# Designing a minibinder for an Hpt domain

The target is an Hpt domain-containing protein from Burkholderiales.

Target sequence: MSHTSPSEPPIDLQVLPDLTGCDDAMRDEFLADFRVTASESRDMLRQAMDAGDAAALASAAHRIKSSARYMGAMPLGQMSERLEQAGERADLDGARALLAQWHSEWQRVDGFIAGHLGLG

Starting binder sequence: MSEEERKDLIEFLKDMKEDFEGFKEKRIREKKESGDDSDLEPFIEKIEKVAQDIENLGKKIEELENQ

Co-folded model of the target and the binder:
Amino acid sequence: MSHTSPSEPPIDLQVLPDLTGCDDAMRDEFLADFRVTASESRDMLRQAMDAGDAAALASAAHRIKSSARYMGAMPLGQMSERLEQAGERADLDGARALLAQWHSEWQRVDGFIAGHLGLG
Amino acid sequence: MSEEERKDLIEFLKDMKEDFEGFKEKRIREKKESGDDSDLEPFIEKIEKVAQDIENLGKKIEELENQ
Repeated sequence: MSHTSPSEPPIDLQVLPDLTGCDDAMRDEFLADFRVTASESRDMLRQAMDAGDAAALASAAHRIKSSARYMGAMPLGQMSERLEQAGERADLDGARALLAQWHSEWQRVDGFIAGHLGLG
Repeated sequence: MSEEERKDLIEFLKDMKEDFEGFKEKRIREKKESGDDSDLEPFIEKIEKVAQDIENLGKKIEELENQ
């Protein structure tokens, strides 16, 4: 997980310290909390999609967009923004394709955090 | 900055501040449950400073919006 990748890493670990002045220990506590938040958002997005509830989809995508951005998970944040916009348009077909991409990025993020924190 | 970009930034800052208040509350709750508060006060102080800085930036952006 920590080895060189041909793509950008899923999290820029400097974003949160640059925004807040936090040290590495505090950042790592926030990363652990973010894993929980992102997993809950994954579940809410799935539930909204299963229910065909575009407003719920947009709302769940909005929340994870913000936390992804300040945690430095920029690709996840960008994908969350696209999901939010699809939900605001009630474009559930487009949202389904975006959610698949979002889920793949979420797996990259979760695996990266687990590796960084020595959990897996 | 466009009006849309400004609204997005204000909303992001409000979300971030709310999340940081939640982080503080969670850490306090965990200390109560565990009985170990060795790093709690420095953590709370730093979080409150960050939340205040975020609030101050939001106020400045809102003042520009009202000009």

All structures and binding effects described here are computed estimates, which only experiments could confirm.

## Candidate 1

Changing the binder's aspartate 15 to asparagine and methionine 16 to valine, both in the first helix, weakens predicted binding. Asn15 keeps a hydrogen bond to the target's Ser66 but loses the one to His62. Val16 still touches the target's Leu19 and Tyr70, though with a shorter side chain. Either change could be responsible, and neither is kept.

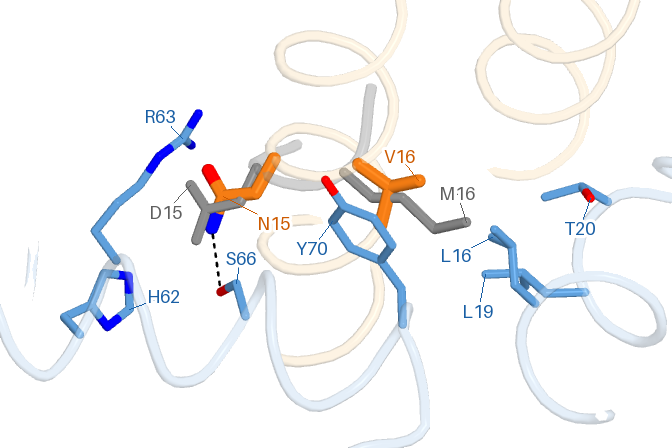
Asp15 to Asn and Met16 to Val near the target's Leu19, His62, Ser66 and Tyr70, with old side chains gray, new ones orange and target residues blue. Dashes in these pictures mark polar contacts in a single prediction; the description keeps to bonds found in a majority of the models.

## Candidate 2

Glutamate 41 to glycine, in the binder's second helix, is predicted to make little difference. Neither residue has a steady contact with the target, which probably explains the tolerance. The starting design remains the parent sequence, the one on which the next change is made.

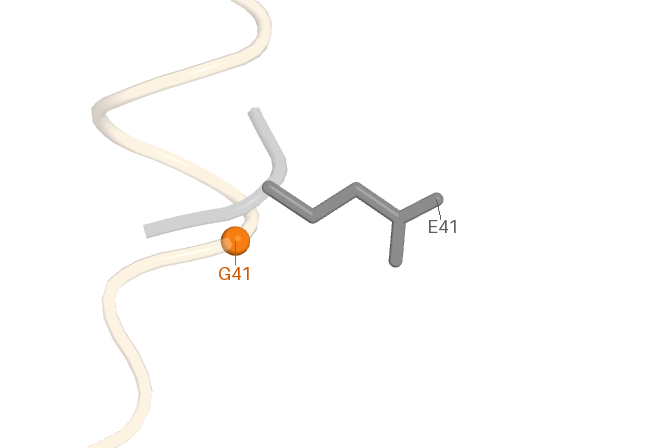
Glu41 to Gly, with no target residue close enough to be drawn.

## Candidate 3

With phenylalanine 43 changed to arginine in the second helix, the modelled interface improves. Phe43 lay against the target's Met26 and Phe30. Arg43 gives up Phe30, keeps Met26 and forms a salt bridge with Glu29. A flexible, positive side chain plausibly suits this acidic neighbourhood better than an aromatic ring. This candidate becomes the parent sequence.

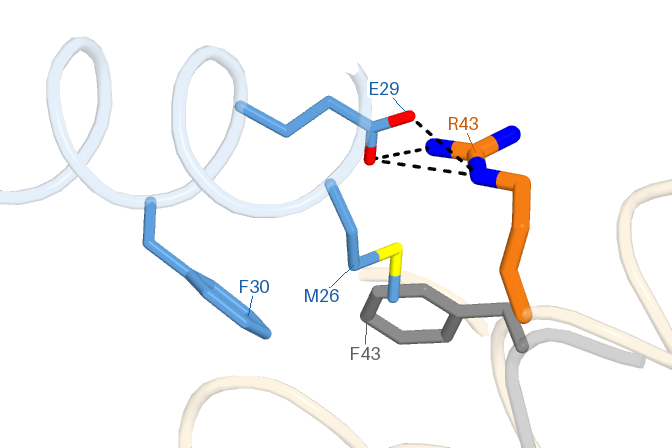
Phe43 to Arg beside the target's Met26, Glu29 and Phe30.

## Candidate 4

Phenylalanine 12 to glutamate, in the first helix, is predicted to be harmful. The ring rested on the target's Ser66, Arg69 and Tyr70, whereas Glu12 touches only Arg69. The binder's nearby Asp8 and Glu11 also lose contacts. An opposite charge beside Arg69 apparently cannot replace broad aromatic packing, and Phe12 stays.

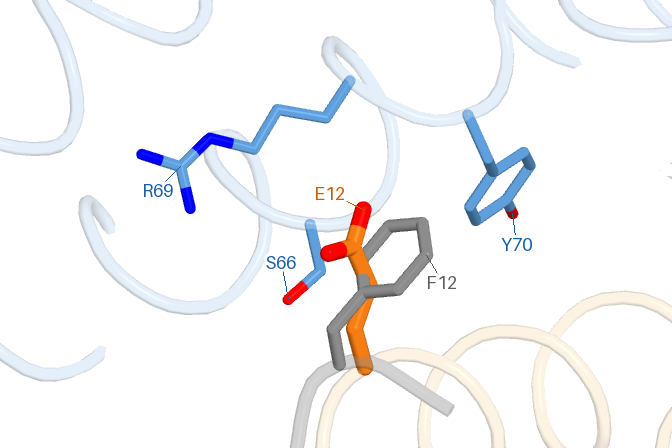
Phe12 to Glu near the target's Ser66, Arg69 and Tyr70.

## Candidate 5

When glutamate 11 becomes glutamine and arginine 27 becomes proline, predicted binding is much weaker. Glu11 had hydrogen-bonded to the target's His62, and Arg27 had formed salt bridges with its Glu29 and Asp33. The new complex cannot be placed reliably, so its contacts are unknown. Proline, which lacks a backbone amide hydrogen, may disrupt the first helix, but its effect is not tested alone. Both changes are discarded.

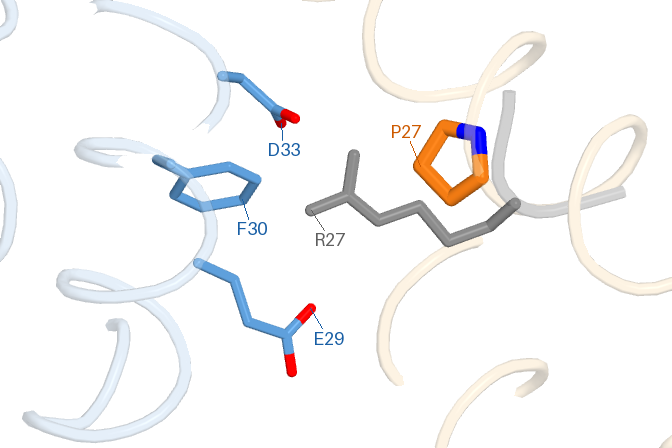
Arg27 to Pro, laid onto the earlier pose, near the target's Glu29, Phe30 and Asp33.

## Candidate 6

Glutamate 11 to serine, together with arginine 43 to lysine, strengthens predicted binding. Ser11 only grazes the target's His62, and Lys43 has no steady partner, although the binder's Lys46 regains contact with the target's Met26. These contacts do not explain the gain, but they suggest that the Glu11 hydrogen bond and Arg43 salt bridge are dispensable. Both changes enter the parent sequence.

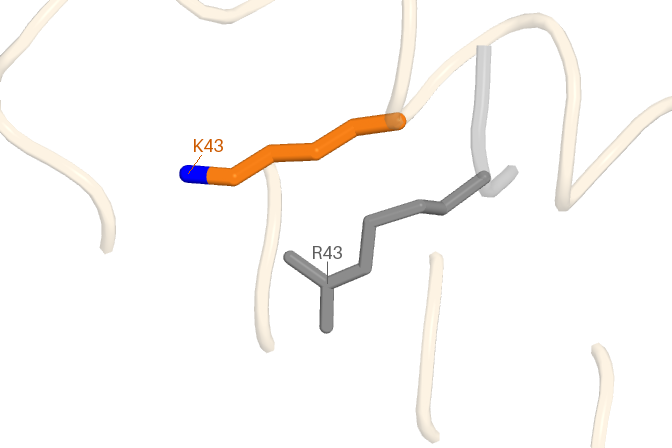
Arg43 to Lys, with the old binder laid onto the new pose and no target residue close enough to be drawn.

## Candidate 7

Lengthening aspartate 19 to glutamate in the first helix makes the modelled interface deteriorate sharply. Asp19 formed a salt bridge with the target's Arg63 and both touched and hydrogen-bonded to its Tyr70. The binder now shifts, leaving Glu19 against the target's Phe30 and near the like charge of Asp33, while the binder's Phe12 and Asp15 lose contacts. Side-chain length evidently matters here even when charge is conserved, so Asp19 is retained.

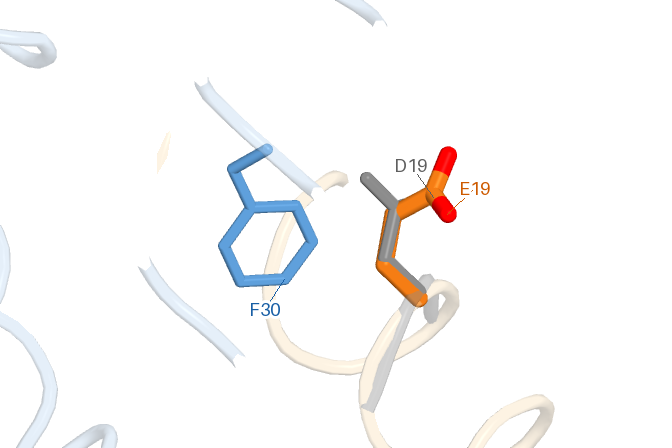
Asp19 to Glu beside the target's Phe30, with the old binder laid onto the new pose.

## Candidate 8

Phenylalanine 23 to leucine, also in the first helix, is predicted to be very harmful. Phe23 packed against the target's Phe30, Asp33 and Met71, and leucine no longer reaches Met71. Hydrophobicity alone seems insufficient, and the site probably needs the reach and flat face of a ring. The parent sequence is unchanged.

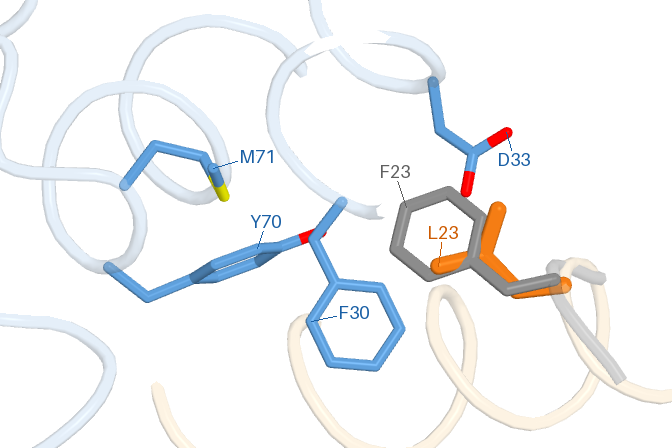
Phe23 to Leu among the target's Phe30, Asp33, Tyr70 and Met71.

## Candidate 9

Predicted binding is far weaker with aspartate 19 changed to tyrosine and valine 50 to phenylalanine. Tyr19 reaches the target's Asp33 and Met71 but loses the Arg63 salt bridge and Tyr70 hydrogen bond. In the second helix, Phe50 trades the target's Phe30 for its Leu19 and Thr20. The binder's Phe12, Phe23 and Arg27 each lose a contact, suggesting that the added bulk unsettles the fit. Neither change is adopted.

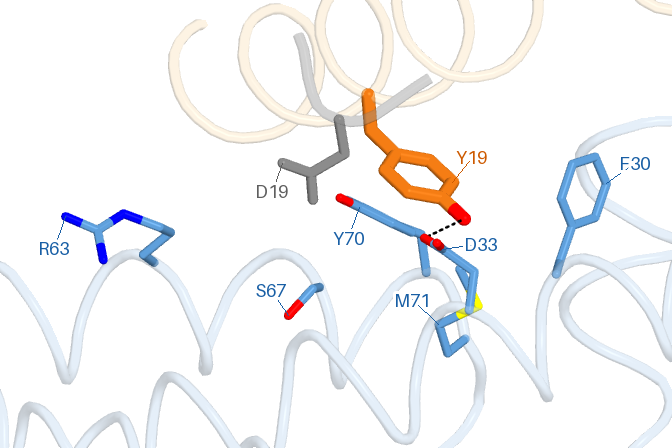
Asp19 to Tyr near the target's Asp33, Arg63, Tyr70 and Met71.

## Candidate 10

Aspartate 8 to glutamate and aspartate 53 to isoleucine are jointly predicted to be helpful. Glu8, in the first helix, loses the salt bridge that Asp8 made with the target's Arg69. In the second helix, Asp53 scarcely met the target's Thr20 and Phe30, whereas Ile53 packs against both. Placing a nonpolar side chain on this largely nonpolar surface is the likelier source of the gain, though it is not isolated. The parent sequence takes both changes.

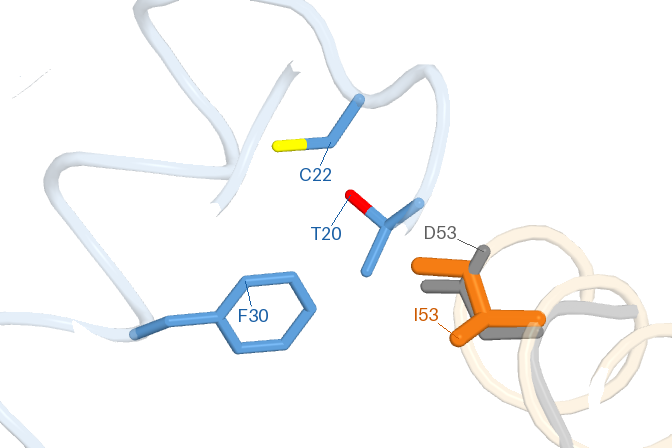
Asp53 to Ile beside the target's Thr20, Cys22 and Phe30.

## Candidate 11

The modelled interface deteriorates when phenylalanine 12 becomes tryptophan and arginine 27 becomes leucine. Trp12 preserves packing on the target's Leu19, Ser66, Arg69 and Tyr70 and adds a hydrogen bond to the Ser66 backbone. Leu27, however, forfeits the salt bridges to Glu29 and Asp33, and the binder's Phe23 slips off the target's Met71. These losses may outweigh anything the larger ring offers, and the pair is dropped.

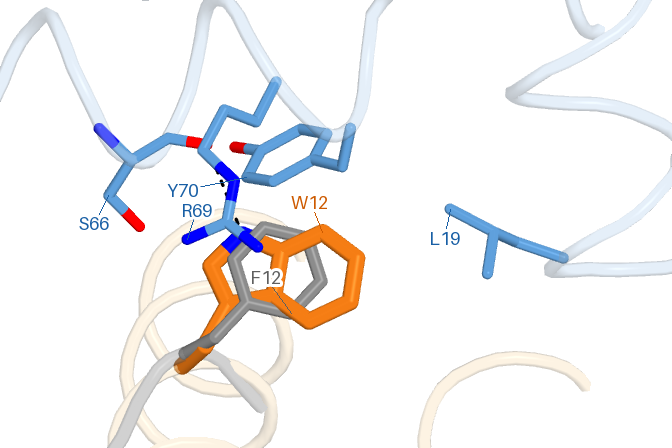
Phe12 to Trp near the target's Leu19, Ser66, Arg69 and Tyr70.

## Candidate 12

Methionine 16 to leucine with phenylalanine 23 to arginine greatly weakens predicted binding. Leu16 retains contact with the target's Leu19 and Tyr70. Arg23 gains a salt bridge to the target's Asp33 and a hydrogen bond to its Phe30 backbone, but misses Met71. As in candidate 8, removing the ring is the probable cost, and the new polar contacts do not appear to repay it. The parent sequence stands.

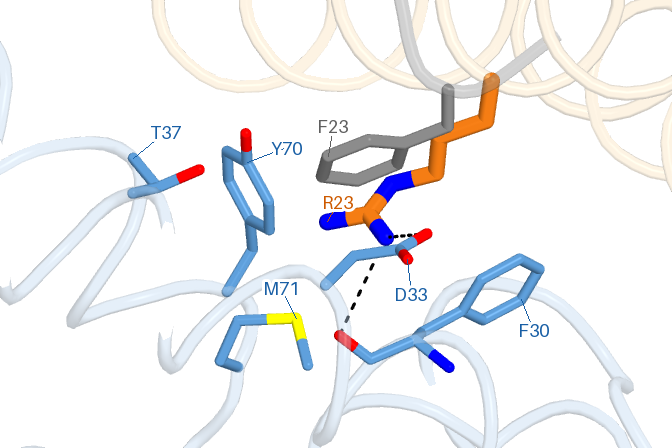
Phe23 to Arg among the target's Phe30, Asp33, Thr37 and Met71.

## Candidate 13

Changing phenylalanine 23 to asparagine and arginine 27 to histidine is predicted to do severe harm. Asn23 hydrogen-bonds to the target's Asp33 but gives up all the ring's packing. His27, shorter than arginine and mostly uncharged, holds neither Glu29 nor Asp33. This end of the first helix thus loses both nonpolar and electrostatic contacts, and neither change is kept.

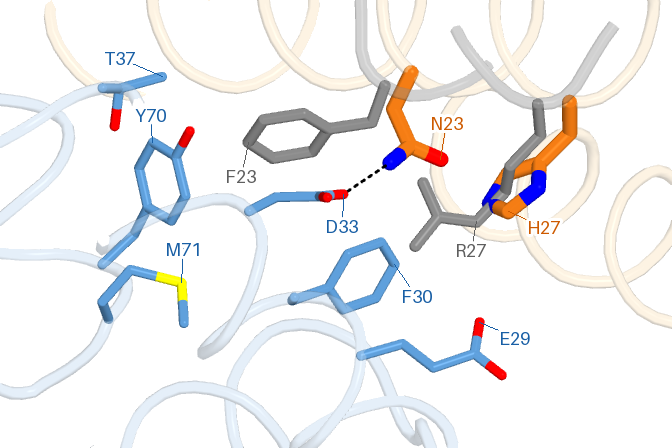
Phe23 to Asn and Arg27 to His near the target's Glu29, Phe30, Asp33 and Met71.

## Candidate 14

With methionine 16 and aspartate 19 each changed to isoleucine, predicted binding is much weaker. Ile16 keeps the target's Tyr70 but loses its Leu19. Ile19 touches the target's Ser67 and Tyr70 but cannot reproduce the hydrogen bond to Tyr70. Every replacement tried for Asp19 loses that bond, which suggests that it helps seat the helix. Both changes are set aside.

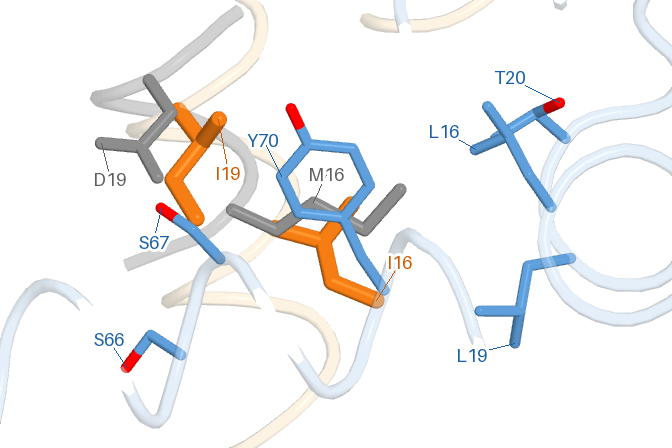
Met16 to Ile and Asp19 to Ile near the target's Leu19, Ser67 and Tyr70.

## Candidate 15

Phenylalanine 12 to alanine, combined with isoleucine 53 to threonine, causes a large deterioration in the modelled interface. Ala12 reaches none of the ring's former partners, the target's Leu19, Ser66, Arg69 and Tyr70. Thr53 keeps the target's Thr20 but loses Phe30. Each helix gives up nonpolar packing, so both changes may contribute, and the parent sequence is retained.

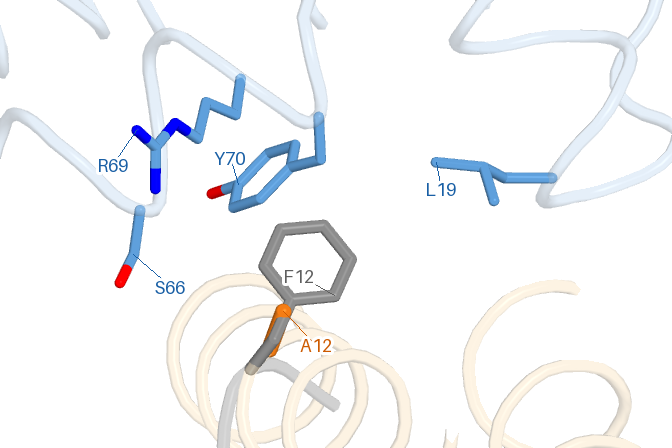
Phe12 to Ala beside the target's Leu19, Ser66, Arg69 and Tyr70.

## Candidate 16

Phenylalanine 20 to methionine and arginine 27 to threonine, both in the first helix, yield weaker predicted binding. Met20 touches the target's Phe30 and Tyr70, as the ring did. Thr27 loses the salt bridges to Glu29 and Asp33, and the binder's Phe23 leaves the target's Met71 for Met26 and Glu29. The resemblance to candidate 11 points toward the loss of Arg27, without clearing Met20. Neither change is carried forward.

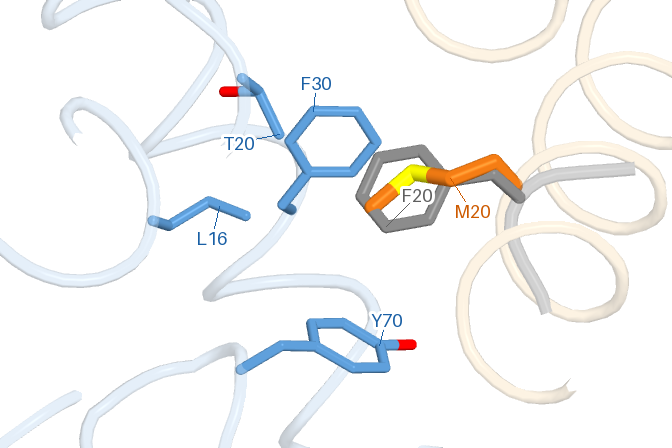
Phe20 to Met near the target's Leu16, Thr20, Phe30 and Tyr70.

## The resulting design

Candidate 10 is the best overall, with a confidently modelled interface and far stronger predicted binding than the starting design. It differs from the start by aspartate 8 to glutamate, glutamate 11 to serine, phenylalanine 43 to lysine and aspartate 53 to isoleucine.

Final binder sequence: MSEEERKELISFLKDMKEDFEGFKEKRIREKKESGDDSDLEPKIEKIEKVAQIIENLGKKIEELENQ

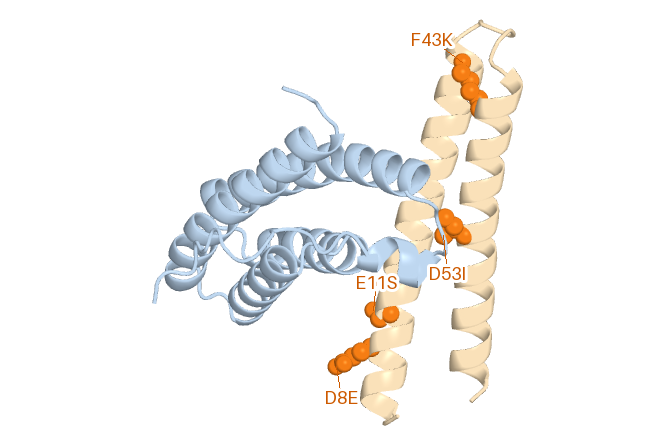
The whole final complex, with the target pale blue, the binder pale orange and side chains that differ from the start as orange spheres.

## What this target wants from a binder

The predictions favor a nonpolar face on the binder's first helix. Phe12 covers the target's Leu19, Ser66, Arg69 and Tyr70, and Phe23 spans its Phe30, Asp33 and Met71. Between them, Met16 and Phe20 also pack on the target's Tyr70, though neither is tested alone. The second helix adds Val50 and Ile53 against the target's Phe30.

Around this core, the models prefer short acidic side chains: Asp15 for hydrogen bonds to the target's His62 and Ser66, and Asp19 for one to its Tyr70. Long positive side chains at binder positions 26, 27, 46 and 49 complement the target's Asp23, Glu29 and Asp33. Binder positions 8, 11, 41 and 43 appear to need no steady contact.

The predictions argue against removing the rings at binder positions 12 and 23, enlarging Asp19 or giving up the positive charge of Arg27, especially for proline. An added hydrogen bond or salt bridge is not expected to compensate for lost aromatic packing.